Designing a minibinder against a DUF190 domain-containing protein

A surface that mixes charged groups with nonpolar patches poses a chemical problem: a binder must cover the patches while giving partners to the polar groups it takes out of water. The site studied here, on a DUF190 domain-containing protein from Acidimicrobiales, was such a surface, made of helices and a histidine-rich loop. All structures and binding effects below were computed, and none was measured.

Target sequence, possibly one domain of the protein: MDEIATKVSIFFSEDDRLHHHSLHEAVLNRAKDYGVTGATVWRGIEGFGRSGHVRTSRFPDANTGLPLVVELIDSPERMEDFLMTIGDLAHGFLVTKEEVRVTRIQIPAS

Starting 92-residue minibinder: MKRRFRVTVVSFRRKDKDKPRTVYEPTLRDLDGDELYDADPDDIADIAEELGVSEEEVAREVAAAVAELLAQPDPEREGSTMRTKIIEIDED

Computed backbone of the complex, before any changes:
Amino acid sequence: MDEIATKVSIFFSEDDRLHHHSLHEAVLNRAKDYGVTGATVWRGIEGFGRSGHVRTSRFPDANTGLPLVVELIDSPERMEDFLMTIGDLAHGFLVTKEEVRVTRIQIPAS
Amino acid sequence: MKRRFRVTVVSFRRKDKDKPRTVYEPTLRDLDGDELYDADPDDIADIAEELGVSEEEVAREVAAAVAELLAQPDPEREGSTMRTKIIEIDED
Repeated sequence: MDEIATKVSIFFSEDDRLHHHSLHEAVLNRAKDYGVTGATVWRGIEGFGRSGHVRTSRFPDANTGLPLVVELIDSPERMEDFLMTIGDLAHGFLVTKEEVRVTRIQIPAS
Repeated sequence: MKRRFRVTVVSFRRKDKDKPRTVYEPTLRDLDGDELYDADPDDIADIAEELGVSEEEVAREVAAAVAELLAQPDPEREGSTMRTKIIEIDED
């Protein structure tokens, strides 16, 4: 039987920073400490967000970071609780939420 | 002239009450410049250099704010708590 979870996607870029560290790394580290069920950082090949500036891998530039998406998965209650904990880090960033069904693939006993 | 920062302290409490709560490194957001810092010594030094004041003054203001926020009562339930306070630091 599947369980209901919330999947969250937070849209960053490689240039979004917590002064000496990237924001996506800071969020990932908090997710790990919190014990979020799943967390993955995706790198986009092209996109735009808060700045309106299109970021693309087609024409690489040392001064232009690619889009990143931090994807998080946990139960609905825990995900809402976790999102509150990153308000200081992710203030003003685009966040999407989806209801998903989660299962763990298991090999039946004998 | 005074520069304003929002100090944020986040903690969470596990279900097992025998374990201490987790407190994340406090952050500071410069409300005028929108720069985000940690409350670690390197970032405090950078703030102090930007404002033209001593590291000790910045550290003292930040530590006082963090202590005030941590002194607020924790919820006795499992979960997370975010607390914020705006501080002002004189700019030279």

Each variant was built on the best design so far, the incumbent, and compared with it. Residues belong to the binder unless marked as the target's.

1. The first variant was R29F/L36S/D38E. R29 had hydrogen-bonded to the backbone of target D88, L36 had lain against target L18 and L89 and made a backbone hydrogen bond with target H19, and D38 had touched target L18. The combination was predicted to be deleterious. E38 gained a hydrogen bond to target H21, but F29 found no steady partner and S36 only grazed the site. Serine was probably too small and polar to cover the two leucines.

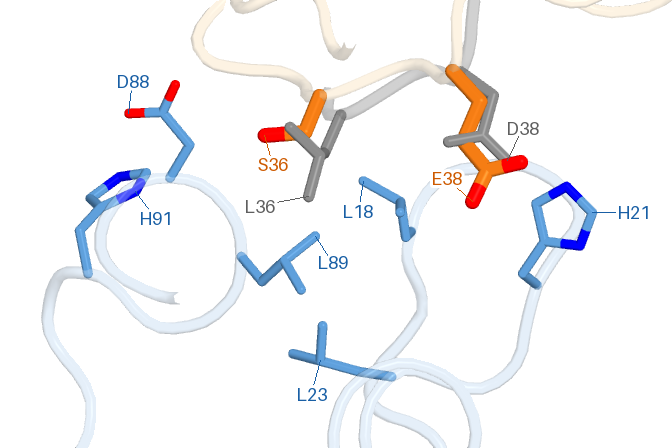
L36S and D38E near target L18, H21 and L89, with old side chains gray, new ones orange and target residues blue. Only one of the repeated predictions is pictured each time, with dashes for its possible hydrogen bonds; a bond that most other predictions lack is treated as absent in the text.

2. In F12Y/E25Y/D38S/D90E, the swaps replaced F12, which rested on target Y34; E25, which brushed target R30; D38, beside target L18; and D90, which had no steady contact. This variant was predicted to strengthen binding and became the incumbent. Y12, Y25 and S38 made much the same contacts as their predecessors, and E90 stayed free, so the contacts did not explain the gain.

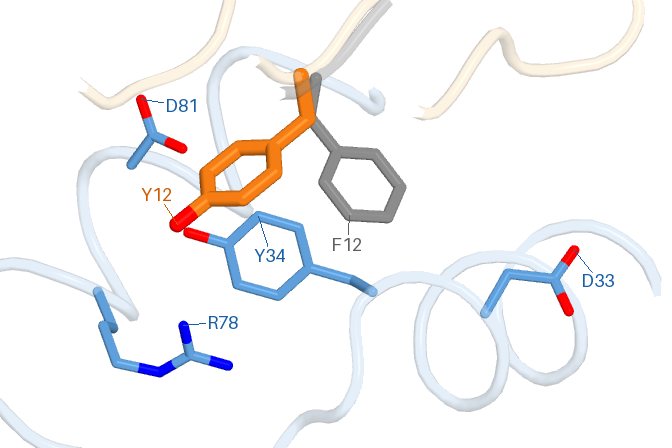
F12Y beside target D33, Y34, R78 and D81.

3. Y24D/D43H/S80M/M82G altered four interface residues. Y24 had covered target R30, D33 and Y34, D43 had touched target H19, S80 had hydrogen-bonded to target D81, and M82 had lain on target M84 and G87. The variant was predicted to be severely damaging, and no reliable binding arrangement emerged. Losing the bulk of tyrosine and methionine may have contributed, although no swap could be singled out.

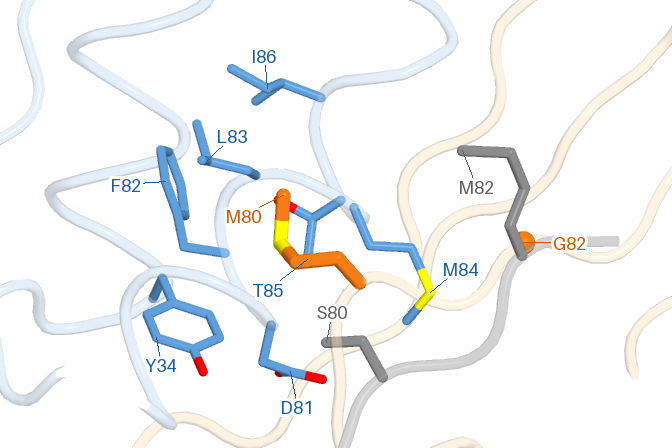
S80M and M82G, overlaid on the earlier design's pose, near target D81, M84 and T85.

4. D18G/V23T/R29Y changed two residues without steady contacts and R29, which by now only skimmed target D88. It was superior by the score and became the incumbent. T23 settled against target D33, while G18 and Y29 had no steady partners. Y12 now also reached target R30 and F82 and hydrogen-bonded to target T85, although Y24, S80 and M82 each lost a contact. A shift in the binder's seating may have mattered more than any one side chain.

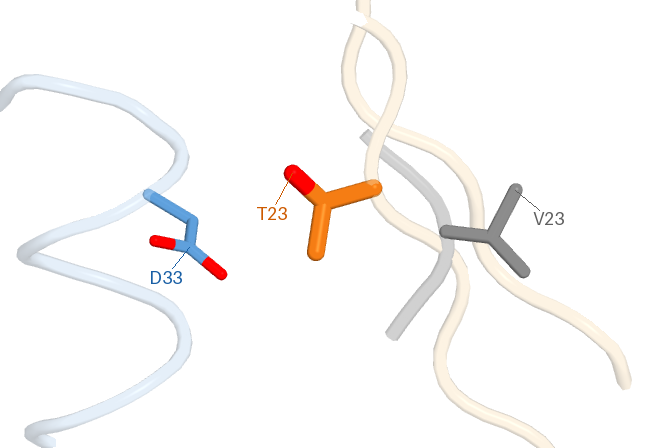
V23T beside target D33, with the old binder overlaid on the new pose.

5. Next came R21G/T27V/D43L. R21 had grazed target D33, T27 had hydrogen-bonded to target D88, and D43 had touched target H19. Binding was predicted to weaken greatly, with no dependable pose to inspect. Valine resembles threonine in shape but lacks the hydroxyl that can bond to a carboxylate. That loss was one possible cause, alongside a more flexible strand and the removal of an acid near the histidines.

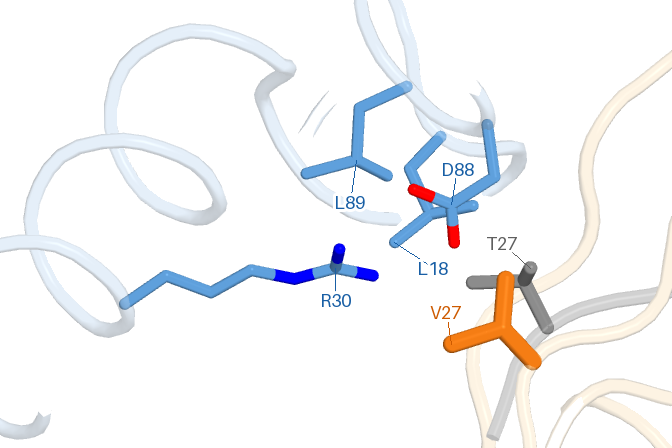
T27V, overlaid on the earlier design's pose, near target L18, R30, D88 and L89.

6. Y12R/Y25F/S38T/S80T replaced both introduced tyrosines. Y12 had spanned target R30, D33, Y34, F82 and T85. Y25, in the incumbent's pose, lay on target R30 and hydrogen-bonded to target D33 and the backbone of target N29. S38 had contacted target L18 and H21, and S80 target D81. The variant was inferior by the score. R12 kept target Y34 but approached the like charge of target R78, and F25, lacking a hydroxyl, lay against target L18 and L89 instead. These changes probably outweighed the extra packing of T80 on target M84 and T85.

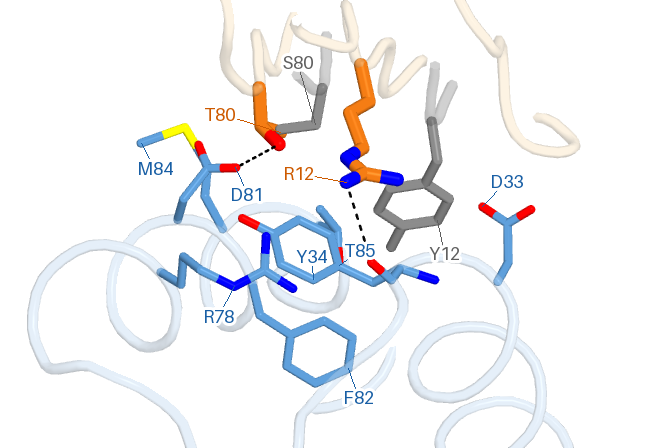
Y12R and S80T near target Y34, R78, D81 and T85.

7. Y12L/R21K/T23E/Y37F exchanged the broadly engaged Y12, two neighbors of target D33 (R21 and T23), and Y37, which rested on target H19. The set was predicted to be deleterious. F37 kept its contact, but L12 reached only target D33, Y34 and T85, and K21 and E23 were disengaged. Y25 also lost its bond to target N29. Leucine plausibly covered too little surface, and glutamate may have been repelled by target D33.

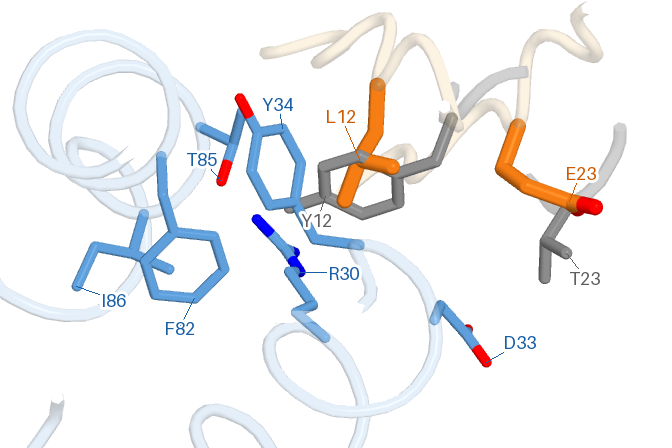
Y12L and T23E near target R30, D33, Y34, F82 and T85.

8. T27N/L36M modified the hydrogen-bond partner of target D88 and the leucine covering target L18 and L89. Although chemically mild, the pair was predicted to be strongly deleterious. Both new residues kept these contacts, yet Y12 lost target R30, target F82 and its bond to target T85. The altered shapes may have disturbed the fit farther along the sheet.

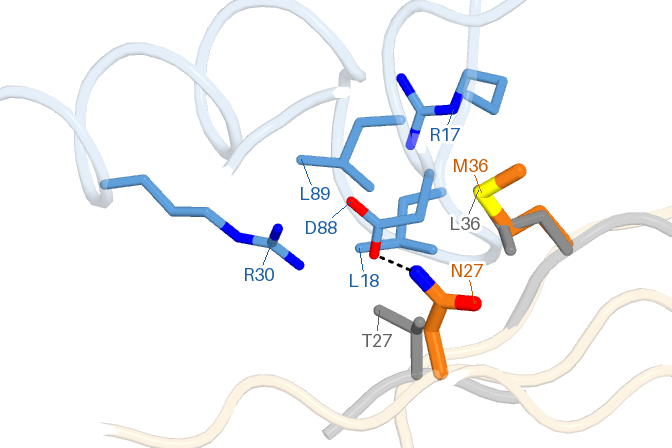
T27N and L36M near target L18, D88 and L89.

9. R21N/T27I revisited R21, at the edge of target D33, and T27, bonded to target D88. The variant was far inferior by the score. N21 still brushed target D33. I27 nestled against target L18, D88 and L89 but could not make the hydrogen bond, and Y12 retreated as in variant 8. Since valine, asparagine and isoleucine all appeared in heavy losses, position 27 may have needed threonine's size and hydroxyl together, though none was tested alone.

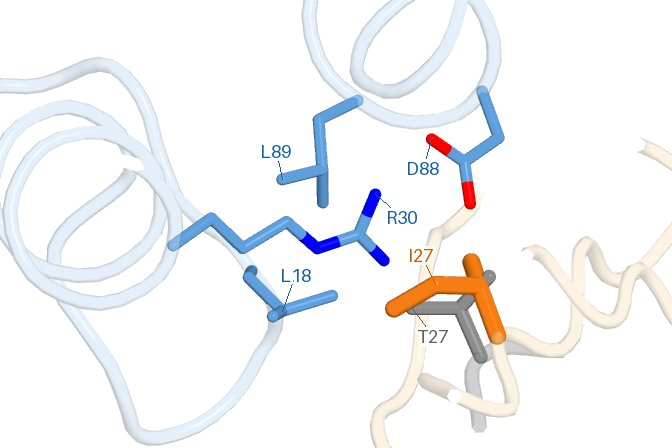
T27I among target L18, R30, D88 and L89.

10. In T23S/M82F, the outgoing threonine had touched target D33 and the methionine target T85. These swaps were predicted to weaken binding. S23 had no steady contact, the new phenylalanine lay on target G87 and D88, and Y12 again lost part of its hold. Threonine's methyl group and methionine's flexibility may each have helped the earlier fit.

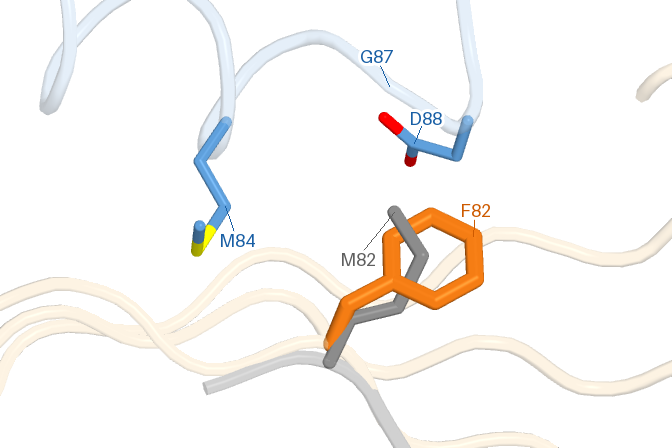
M82F near target M84, G87 and D88, with the old binder overlaid on the new pose.

11. Y25K/Y37E put charges in place of two rings, one engaging target N29, R30 and D33, the other target H19. The change was predicted to be highly damaging, and the model gave no trustworthy pose. Lysine could in principle have paired with target D33, but it offered no flat face and would have brought a positive charge near target R30.

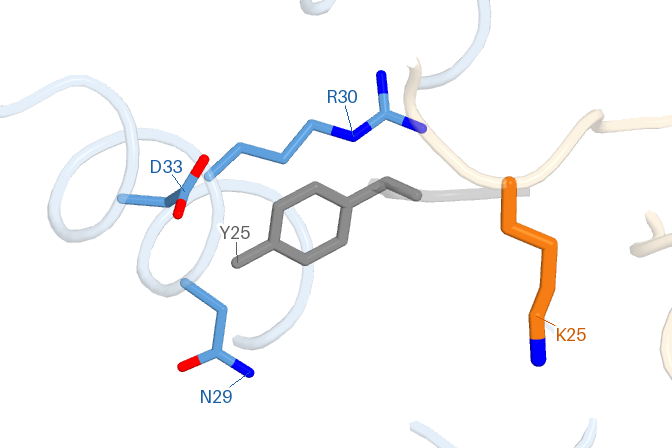
Y25K near target N29, R30 and D33.

12. R21E/Y25Q replaced the arginine grazing target D33 and the tyrosine bonded to target N29 and D33. A large weakening of binding was predicted. E21 had no steady partner and Q25 barely reached target R30. New backbone bonds from Y12 to target D33 and from R14 to target Y34 did not compensate. Glutamine can form hydrogen bonds, but apparently lacked the ring's reach and packing surface.

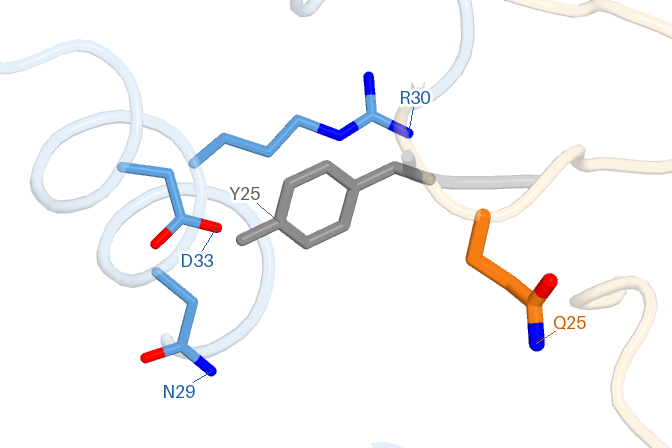
Y25Q near target N29, R30 and D33.

13. R14E/Y25D/Y37W changed R14, which skimmed target residues 32 to 35, together with Y25 and Y37, the partners of target D33 and H19, respectively. It proved far inferior by the score. W37 still rested on target H19, but E14 was disengaged and D25 hardly touched target R30. The two new acids probably suited the surroundings of target D33 poorly.

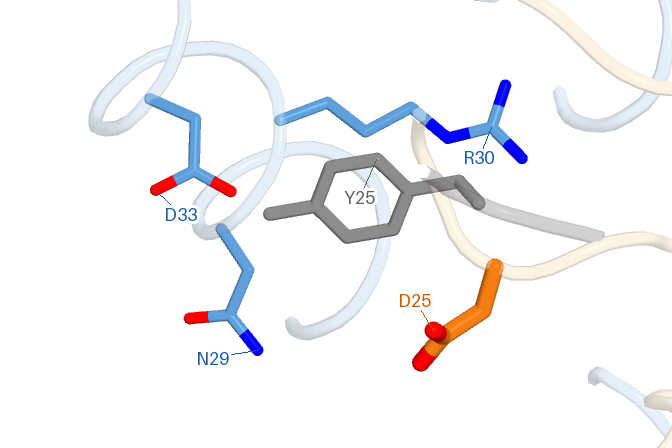
Y25D near target N29, R30 and D33.

14. E35Q/D43T neutralized two acids at target H19, where E35 had formed a hydrogen bond and D43 had packed. The pair was predicted to be markedly deleterious. Both new residues made only glancing contact, and Y12 lost part of its hold. Carboxylates accept hydrogen bonds from histidine and attract its protonated form, which may explain why neutral groups served less well.

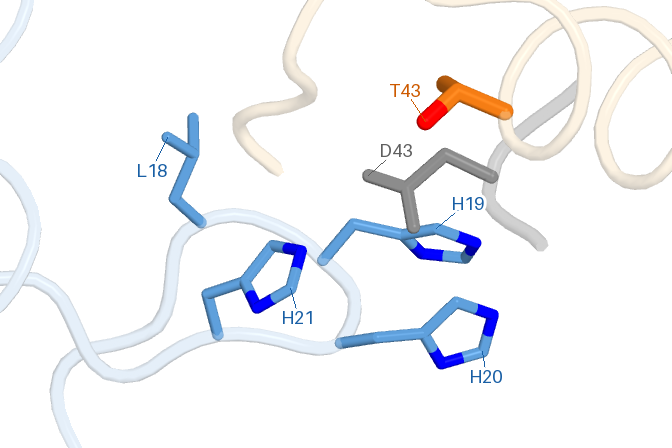
D43T beside target L18, H19, H20 and H21.

15. E35L/S38R/D42I/D46N also altered the face opposite the histidines. E35 had bonded to target H19, S38 to target H21, and D46 to target H19 and H20, while D42 had brushed target H20. The variant was predicted to be severely damaging and had no well-defined pose. Removing three acids and adding an arginine likely spoiled the match with this loop.

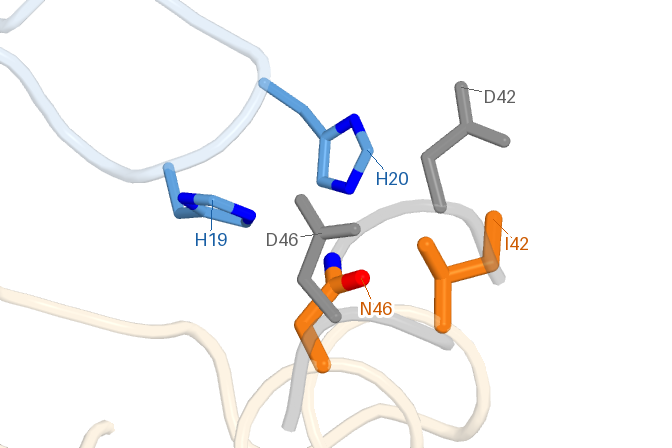
D42I and D46N near target H19 and H20.

16. D42E/R77D lengthened the acid that brushed target H20 and reversed the charge of a loop residue with no steady contact. The pair was predicted to be advantageous and became the incumbent. E42 now lay against target H20, R14 bonded to the backbone of target D33, and M82 reached target D88, although S38 lost its bond to target H21. Glutamate's extra methylene plausibly supplied the reach, but D77, while still free, may have contributed through its charge.

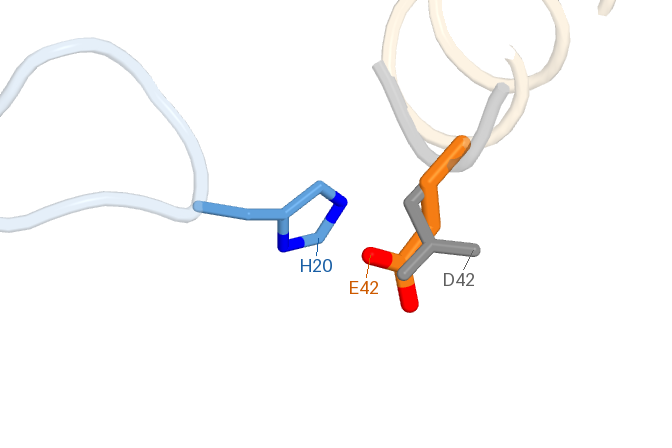
D42E beside target H20.

17. K15N/E61H/R83H involved only residues without steady target contacts. It was predicted to be neutral, and the incumbent was retained. The new residues also stayed clear of the target. Y12 lost target R30 and traded its hydrogen bond with target T85 for one with target D33, so losing those contacts was not always costly.

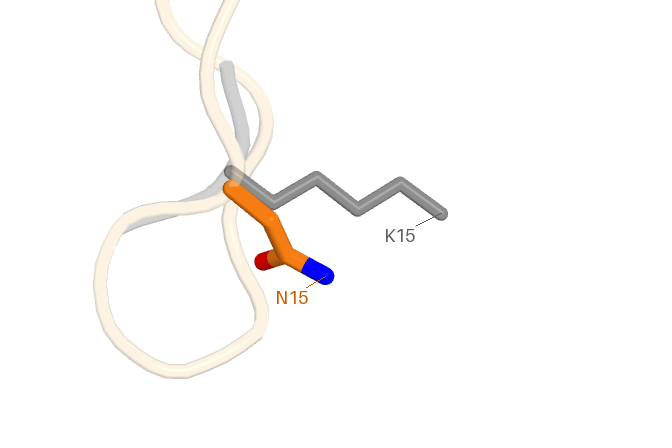
K15N, with the old binder overlaid on the new pose and no target residue close enough to draw.

18. D74S/R83H changed a loop residue and a strand residue, neither in steady contact with the target. The swaps were predicted to be tolerated but brought no gain and were not kept. Both positions remained free. R14 gained contacts with target Y34, perhaps offsetting the loss of the incumbent's salt bridge from R21 and hydrogen bond from T23, both to target D33.

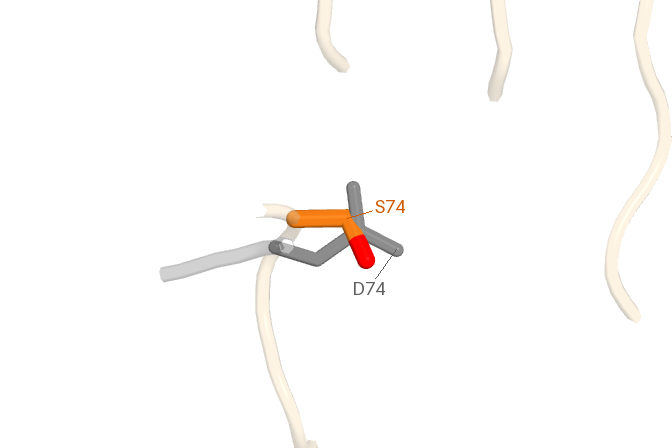
D74S, with the old binder overlaid on the new pose and no target residue close enough to draw.

19. Y37L/D46E/A71D replaced the ring on target H19, the acid bonded to target H19 and H20, and an alanine away from the interface. The variant was predicted to weaken binding. L37 and E46 preserved the local contacts, and D71 made none. Y12 and R21 lost contacts, but these had also gone in neutral variant 17, leaving the decline unexplained.

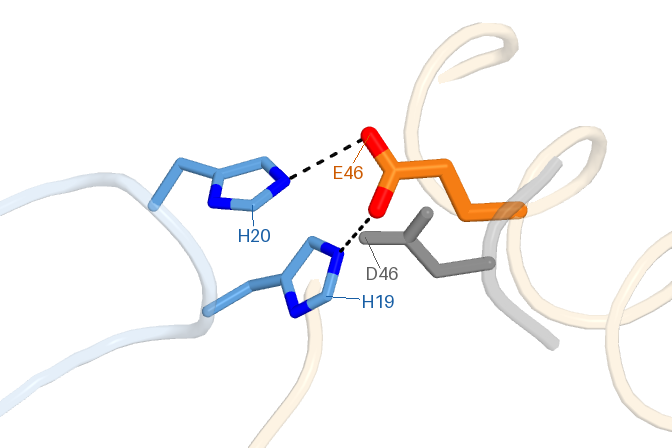
D46E beside target H19 and H20.

The best design was variant 16, which carried F12Y/E25Y/D38S/D90E, D18G/V23T/R29Y and D42E/R77D. It was far superior to the starting design by the score, and its interface was modelled with confidence.

Final sequence: MKRRFRVTVVSYRRKDKGKPRTTYYPTLYDLDGDELYSADPEDIADIAEELGVSEEEVAREVAAAVAELLAQPDPEDEGSTMRTKIIEIEED

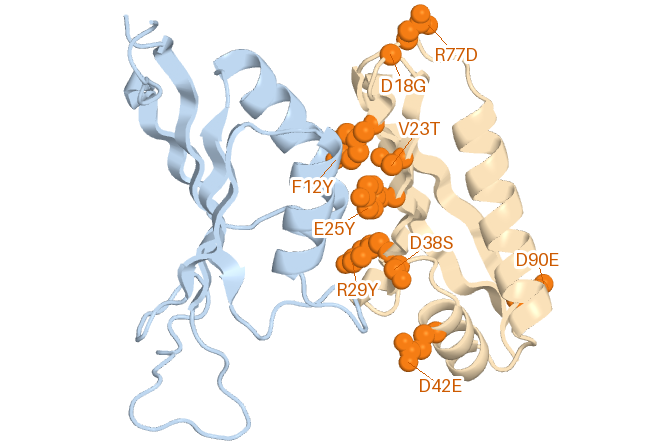
The final complex, with the target pale blue, the binder pale orange and side chains that differ from the start as orange spheres.

Because swaps always came in groups, the preferences at single positions remained inferences. At the target's helices, the predictions favored tyrosine at binder position 12, spread over target R30, D33, Y34, F82 and T85, and at position 25, combining ring packing with hydrogen bonds to target N29 and D33. R14, R21 and T23 supplied further polar partners around target D33. Threonine was favored at position 27 for target D88, leucine at 36 for target L18 and L89, and methionine at 82 for target T85, G87 and D88.

At the histidine loop, the predictions favored an acidic cluster of E35, D40, E42, D43 and D46, with Y37 resting on target H19. They argued against stripping away those acids, replacing either key tyrosine with a charged or smaller side chain, placing new acids near target D33, and even modest changes of shape at position 27.